# Side-chain requirements of a minibinder against an Alteromonas YqcC-like domain

The site on this target, a YqcC-like domain-containing protein from unclassified Alteromonas, posed a problem of mixed chemistry. Aromatic and aliphatic side chains lay among charged residues and proline-containing loops, so a binder had to cover nonpolar surface while accommodating the polar groups around it.

Target sequence: MSYIALSAALDVLAITMQKANLWPEQVPTKEALQSSEPFAIDTMPFESWLAFIFIPKMRMIVDEKMPIPPMNIAPAAEVYLHLTNEDSAGKGVVEQLQRIDAIAKQYQVSFKNSDGKYS

Starting minibinder, 92 residues: MSEARRRRLRRVFRRVTRLLRRLAGRRYPYASGLSEFVFPAYLMEDLREFLSRRRGPVESFPEMFRRLAEMSDEELDRFLREFEEEMEREEQ

A model of the two together, with the target as the first chain:
């Protein structure tokens, strides 16, 4: 259930970014993808981090049925899009990240209610 | 918004997110693998509340960063150190 919802939310996020002209045109270099900074802020724009690091890692989590990590990405996205003056174009992106954050939170509740004995 | 102000906001955002990631790693040690995309943002509400108590109400995260960017470097250093100390006390 959580993995199906997460997969769908990732699809909608990618479509939303594309329709808002926020999907990056260039693939980051291998070195840029290996940034150790939060959101790879030293090597790429936030939308590149979303497209080439966040979404692919979340899809791997779905595909491999890995534990969904706790996350709260939407606040950072809200600040970043304000910094770049993409407030109106980015509203849909923030909303989809809020949905993804909520799915991860719901997974955390389900995991704790199963007494952490999931294996 | 001027280019100088935008550069200041970005620098402050980078600095704050580094701090929050470090604090989250200490506060949530079982969150390994989360630092790459999960959280510094997890503590952003705590930071907003701390700022609101010290410098007057702050109702959004963009406003929070605007307020932080208006501080001098010395004021920001002191403010973030005080926040870090508050988070450490809450770990008790």
């Amino acid at each position: 259930m959580s993995y199906i919802a997460l997969s769908a939310a990732l699809d909608v996020l990618a479509i939303t970014m594309q329709k808002a002209n926020l999907w990056p045109e260039q693939v980051p270099t291998k070195e840029a993808l290996q940034s150790s900074e939060p959101f790879a802020i030293d090597t790429m724009p936030f939308e590149s981090w979303l497209a080439f690091i966040f979404i692919p890692k979340m899809r791997m989590i779905v595909d491999e049925k890995m534990p969904i990590p706790p996350m709260n990405i939407a606040p950072a996205a809200e600040v970043y899009l304000h910094l770049t003056n993409e407030d109106s174009a980015g509203k849909g992106v923030v909303e989809q990240l809020q949905r993804i954050d909520a799915i991860a939170k719901q997974y955390q509740v389900s995991f704790k209610n199963s007494d952490g004995k999931y294996s | 918004m001027s280019e100088a102000r935008r550069r200041r906001l970005r620098r402050v955002f980078r600095r704050v997110t580094r701090l929050l990631r470090r604090l989250a790693g200490r506060r949530y040690p079982y969150a390994s693998g989360l630092s790459e995309f999960v959280f510094p943002a997890y503590l952003m509400e705590d930071l907003r509340e701390f700022l609101s108590r010290r410098r007057g109400p702050v109702e959004s995260f963009p406003e929070m960063f605007r307020r932080l960017a208006e501080m001098s470097d010395e004021e920001l250093d002191r403010f973030l150190r005080e926040f870090e100390e508050e988070m450490e006390r809450e770990e008790q």

In the starting model, the binder's arginine-rich helix 1 ran along the target loop from S36 to D42. Helix 2 reached target W49, F54 and P69, and helix 3 lay against the target helix bearing P75, V79 and H82. Each mutant was made from, and compared with, the best design so far, termed the incumbent. All structures and binding effects described here were computed, and none was measured.

## V38K

Replacing V38 in binder helix 2 with lysine was predicted to be damaging. The valine had rested against target P70, whereas the mutant could not be placed reliably on the target. Exchanging a compact nonpolar group for a flexible charged one may have unsettled this particular interface, but no contacts were available to confirm it. The starting design remained the incumbent.

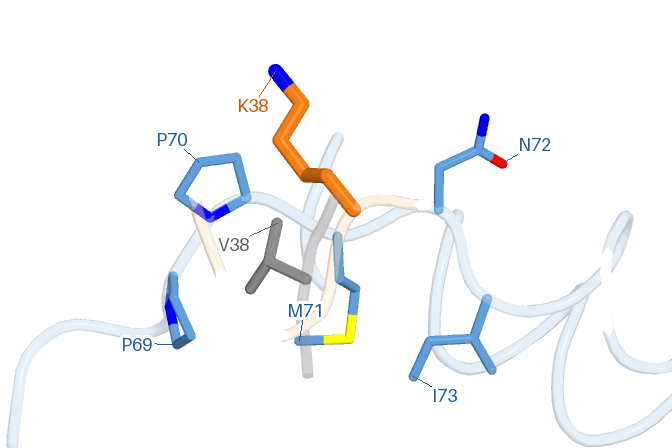
Binder V38K near target P69 to I73, with the old side chain in gray, the new one in orange and target residues in blue. Only one of the repeated predictions is pictured each time, with dashes for its possible hydrogen bonds; some don't hold up in repeat predictions, and the text doesn't count them.

## R21E

Predicted affinity decreased with R21E, a charge reversal in helix 1. The arginine had hydrogen-bonded to the backbone of target S36 and lain against E37 and P38. The mutant gave no dependable binding geometry. Glutamate cannot donate that hydrogen bond and might be repelled by target E37, which offered a plausible explanation. R21 was retained.

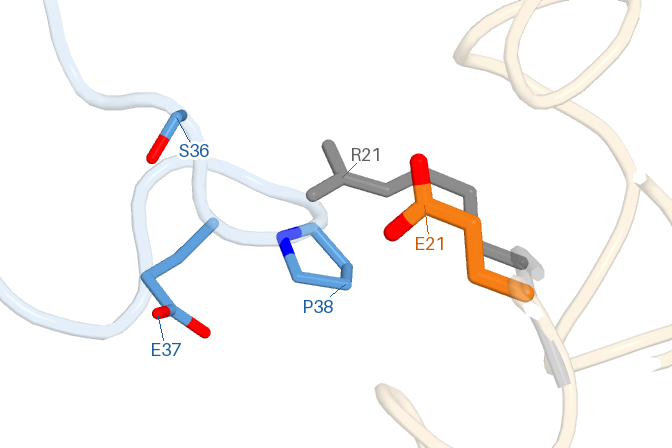
Binder R21E beside target S36, E37 and P38.

## P40I

The helix 2 mutant P40I came out ahead in the prediction and became the incumbent. The proline had only grazed target F39, and the isoleucine made no consistent contact with the target. Elsewhere, binder L34 gained packing against target W49, F54 and M71, while binder F37 left target F54 and K57 and binder R18 left target P38. The benefit therefore appeared indirect. Proline lacks the backbone amide hydrogen used in a helix, and its removal may have let helix 2 seat differently.

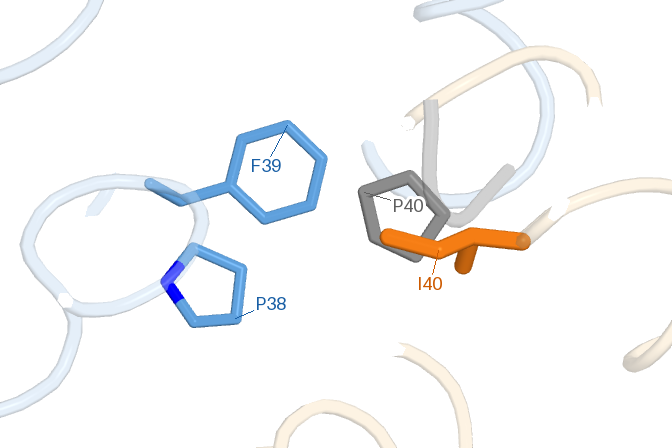
Binder P40I with target P38 and F39.

## M44L

M44L, also in helix 2, was expected to reduce affinity sharply and was discarded. Both side chains contacted target P75, but binder R10 lost a hydrogen bond to target Y80 and binder R66 lost contact with target L83. The local contacts did not explain so large a penalty. Possibly the shorter, branched leucine fitted less well than flexible methionine and displaced the neighboring helices.

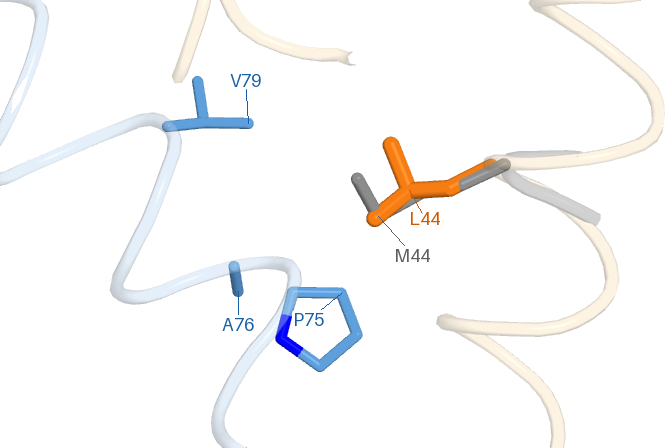
Binder M44L near target P75, A76 and V79.

## F37H

Histidine in place of F37 in helix 2 came out behind in the prediction. In the incumbent, the phenylalanine now lay against target P38, F39 and I73. Histidine kept those partners, and binder I40 gained contact with target P38. The smaller, more polar ring probably suited this nonpolar patch less well, and the mutation was not kept.

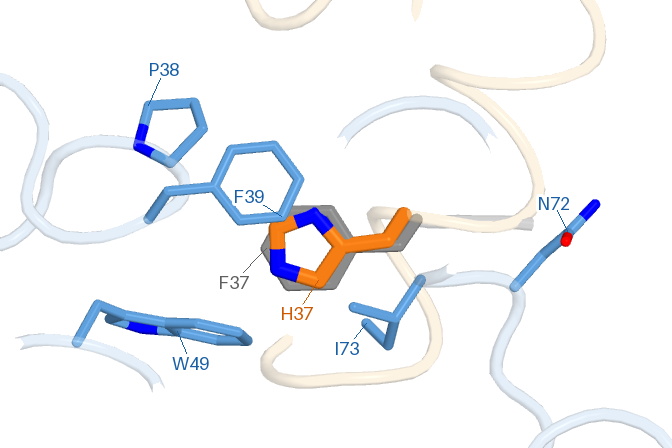
Binder F37H among target P38, F39, W49, N72 and I73.

## V38K in the P40I background

With I40 present, V38K was predicted to be tolerated, and the incumbent stayed unchanged. Lysine lay against target P70 and M71 as valine had, presumably through its methylene groups. The hydrogen bond from binder R10 to target Y80 disappeared without evident cost. The contrast with the earlier V38K mutant suggested that sensitivity at this position depended on how the rest of helix 2 was seated.

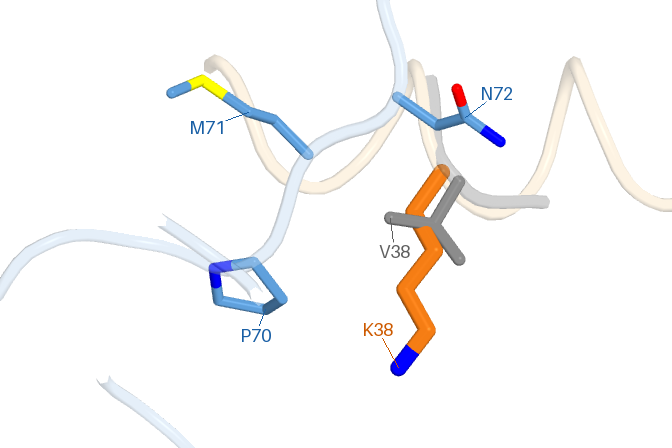
Binder V38K beside target P70, M71 and N72.

## F37L

Predicted affinity fell when binder F37 became leucine, so the ring was retained. Leucine kept contact with target F39 and I73 but exchanged P38 for W49. Binder R21 gained a salt bridge with target E37, and binder I40 reached target P38. Meanwhile, binder R10 lost its bond to target Y80 and binder P62 left target V79. Together with F37H, this implied that the position preferred a large, mostly nonpolar ring.

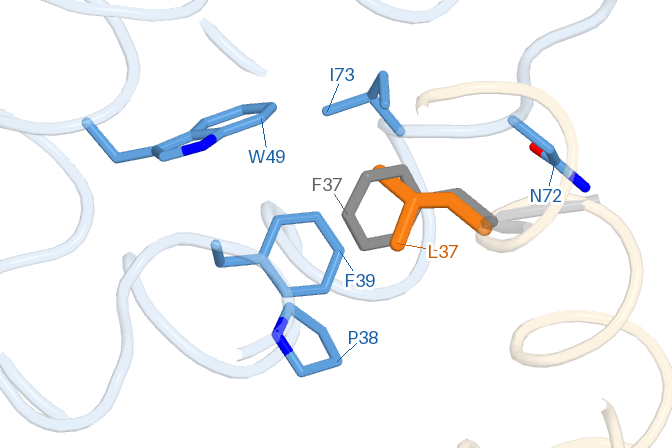
Binder F37L with target P38, F39, W49, N72 and I73.

## P62K

In helix 3, P62K was predicted to be damaging and was not carried forward. Proline had fitted against target E78, V79 and H82. Lysine retained V79 and H82 but formed no salt bridge with E78, despite their opposite charges. Binder M44 also separated from target P75, as did binder F65 and R66 from target L83. The long side chain may have hindered close approach to the target helix.

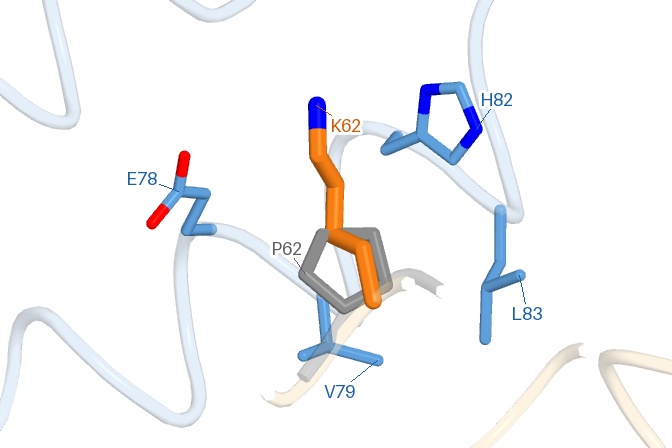
Binder P62K facing target E78, V79, H82 and L83.

## P62Y

Tyrosine at the same binder position came out far behind in the prediction, and P62 stayed. The ring contacted target H82 and L83, giving up proline's contacts with E78 and V79, while binder F65 and R66 again lost target L83. A bulky, rigid group seemed even harder to accommodate than lysine, perhaps because it intruded where these binder neighbors had packed.

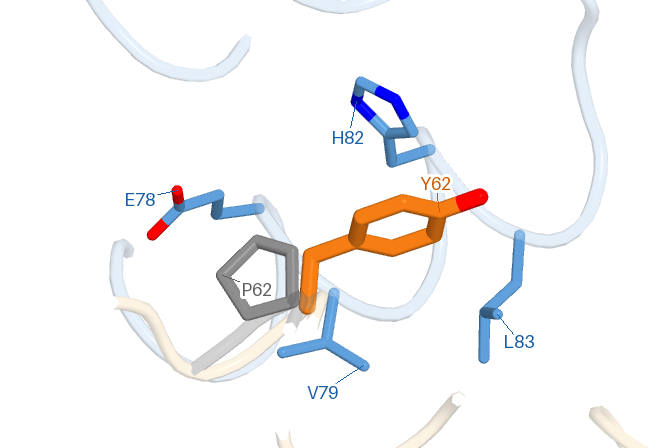
Binder P62Y facing target E78, V79, H82 and L83.

## L34P

A large decrease in predicted affinity followed L34P in helix 2, and the mutant was set aside. Leucine had contacted target W49, F54, K57, P69 and M71, whereas proline no longer reached the aromatic W49 and F54. Binder S35 gained a hydrogen bond to the backbone of target P70, and binder R10 lost its bond to target Y80. Poorer coverage of the aromatic patch was a likely cause, possibly compounded by proline's constraint on the helix.

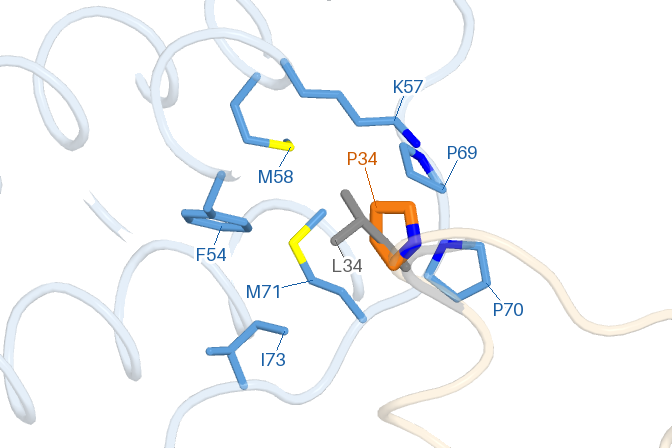
Binder L34P near target F54, K57, M58, P69 and M71.

## L34M

Methionine at binder position 34 left predicted affinity essentially unchanged. It preserved leucine's contacts with target W49, F54, K57 and P69, though not M71, and binder M1 gained contact with target E86. Set against L34P, this supported the inference that a nonpolar side chain long enough to reach the aromatic residues was sufficient. The incumbent kept L34.

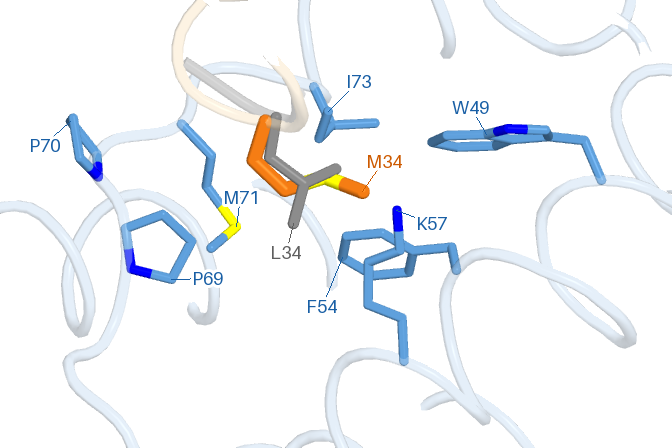
Binder L34M near target W49, F54, K57, P69 and M71.

## R14M

R14M in helix 1 was predicted to be tolerated but offered no gain and was not adopted. Arginine and methionine both lay against target I41. The salt bridge from binder R14 to target E37 in the starting model was not evident in this incumbent. Arginine may thus have contributed mainly through its aliphatic portion, which methionine could mimic.

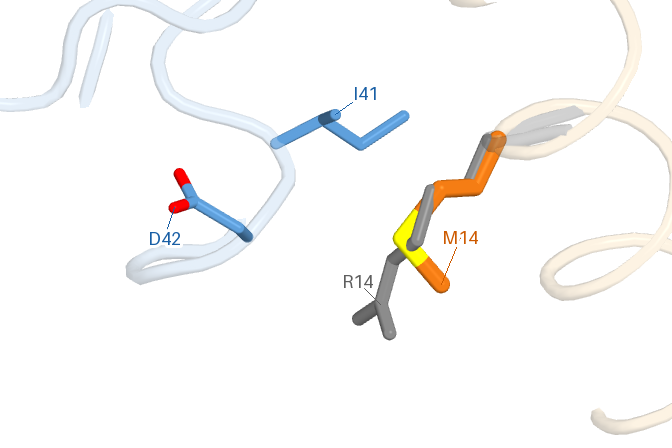
Binder R14M beside target I41 and D42.

## T17M

The helix 1 mutation T17M was expected to enhance affinity, and it joined P40I in the incumbent. Threonine had packed against target P38 and F39. Methionine made only glancing contact with these residues and with target I41 and A76, while binder M44 gained packing against A76. Such light contacts did not fully explain the gain. Methionine's greater helix propensity and longer nonpolar reach may both have contributed.

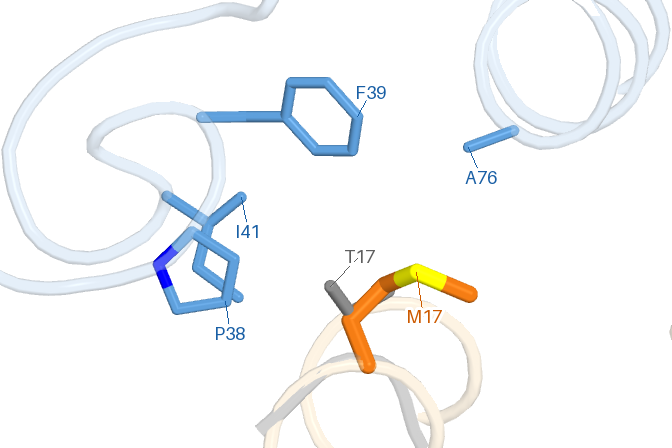
Binder T17M among target P38, F39, I41 and A76.

## F37Y

Predicted affinity increased with F37Y in helix 2, and this mutant became the incumbent. Tyrosine preserved phenylalanine's contacts with target P38, F39 and I73, added W49, and hydrogen-bonded to the backbone of F39. Unlike histidine or leucine, it retained the six-membered ring. The advantage probably came from keeping that packing surface while offering a hydroxyl to the backbone of the target loop.

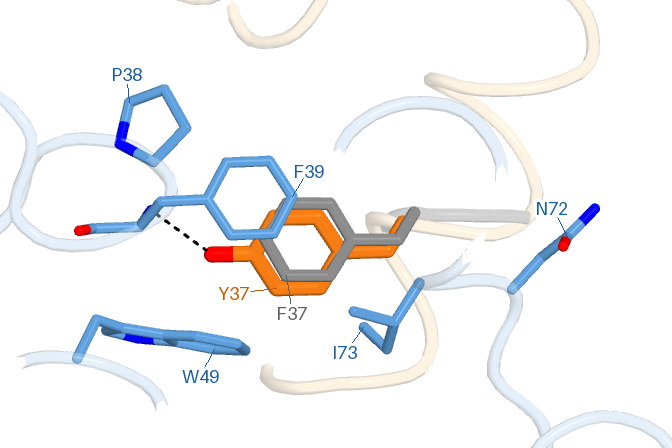
Binder F37Y among target P38, F39, W49, N72 and I73.

## L9R

The helix 1 mutant L9R came out level with the incumbent in the prediction, so L9 was kept. Arginine lay against target L83 as leucine had. Binder M1 also gained contact with target T84, and binder F13 with target F39, without net benefit. The position seemed able to accept a charge when an aliphatic segment still met target L83.

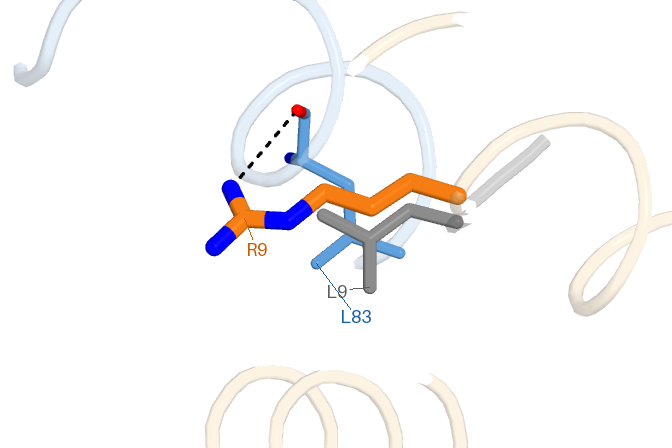
Binder L9R beside target L83.

## P62V

Valine in place of P62 in helix 3 was predicted to be tolerated, leaving the incumbent as it was. It kept contact with target V79 and H82 and lost E78. In contrast to lysine and tyrosine, it did not draw binder F65 and R66 away from target L83. Compact size therefore appeared more important here than the proline ring itself.

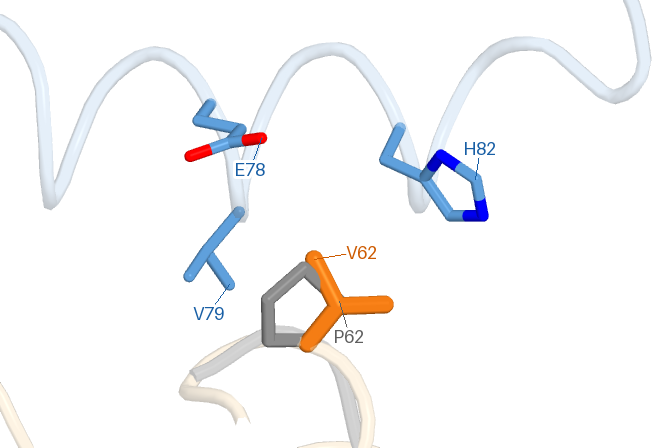
Binder P62V facing target E78, V79 and H82.

## V38K in the T17M, F37Y and P40I background

In this background, V38K had no appreciable effect on predicted affinity and was not retained. Valine had contacted target P70 and M71, whereas lysine touched only M71. Lysine was thus tolerated in both backgrounds containing I40, consistent with helix 2 relying less on position 38 once its other residues were well seated.

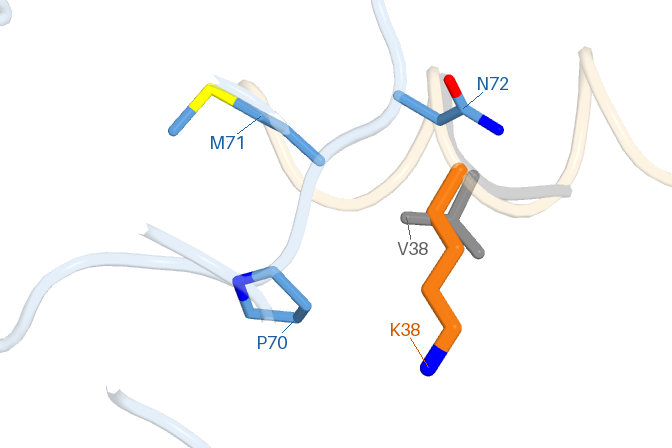
Binder V38K with target P70, M71 and N72.

## The resulting design and the target's preferences

The best design combined T17M, F37Y and P40I. It came out far ahead of the starting design in the prediction, and its interface was modelled with confidence.

Final sequence: MSEARRRRLRRVFRRVMRLLRRLAGRRYPYASGLSEYVFIAYLMEDLREFLSRRRGPVESFPEMFRRLAEMSDEELDRFLREFEEEMEREEQ

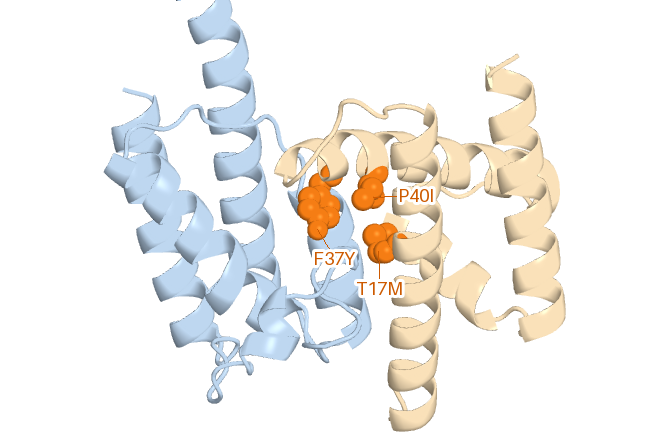
The whole complex, with the target in pale blue, the binder in pale orange and the side chains introduced by T17M, F37Y and P40I as orange spheres.

The predictions favored a binder whose helix 2 supplied closely fitted, mostly nonpolar side chains. Position 34 called for leucine or methionine reaching target W49 and F54. Position 37 did best with tyrosine, which covered target P38, F39, W49 and I73 and bonded to the loop backbone. Position 44, against target P75 and A76, strongly preferred methionine to leucine. Isoleucine was favored over proline at position 40, apparently for its effect on the helix.

On helix 1, the predictions favored methionine at position 17, over target P38 and F39, and arginine at position 21, beside the backbone of target S36. In the final model, binder R14 and R18 formed salt bridges with target E37, and the untested binder F13 covered target I41, A76, V79 and Y80. On helix 3, a compact proline or valine suited position 62, with binder F61 and F65 packing along the same target helix. Binder positions 9, 14 and, once I40 was present, 38 accepted the substitutions tried.

The changes to avoid, according to the predictions, were proline at binder position 34, histidine or leucine at 37, leucine at 44, long or bulky side chains at 62, and a negative charge at 21 beside the target's acidic loop.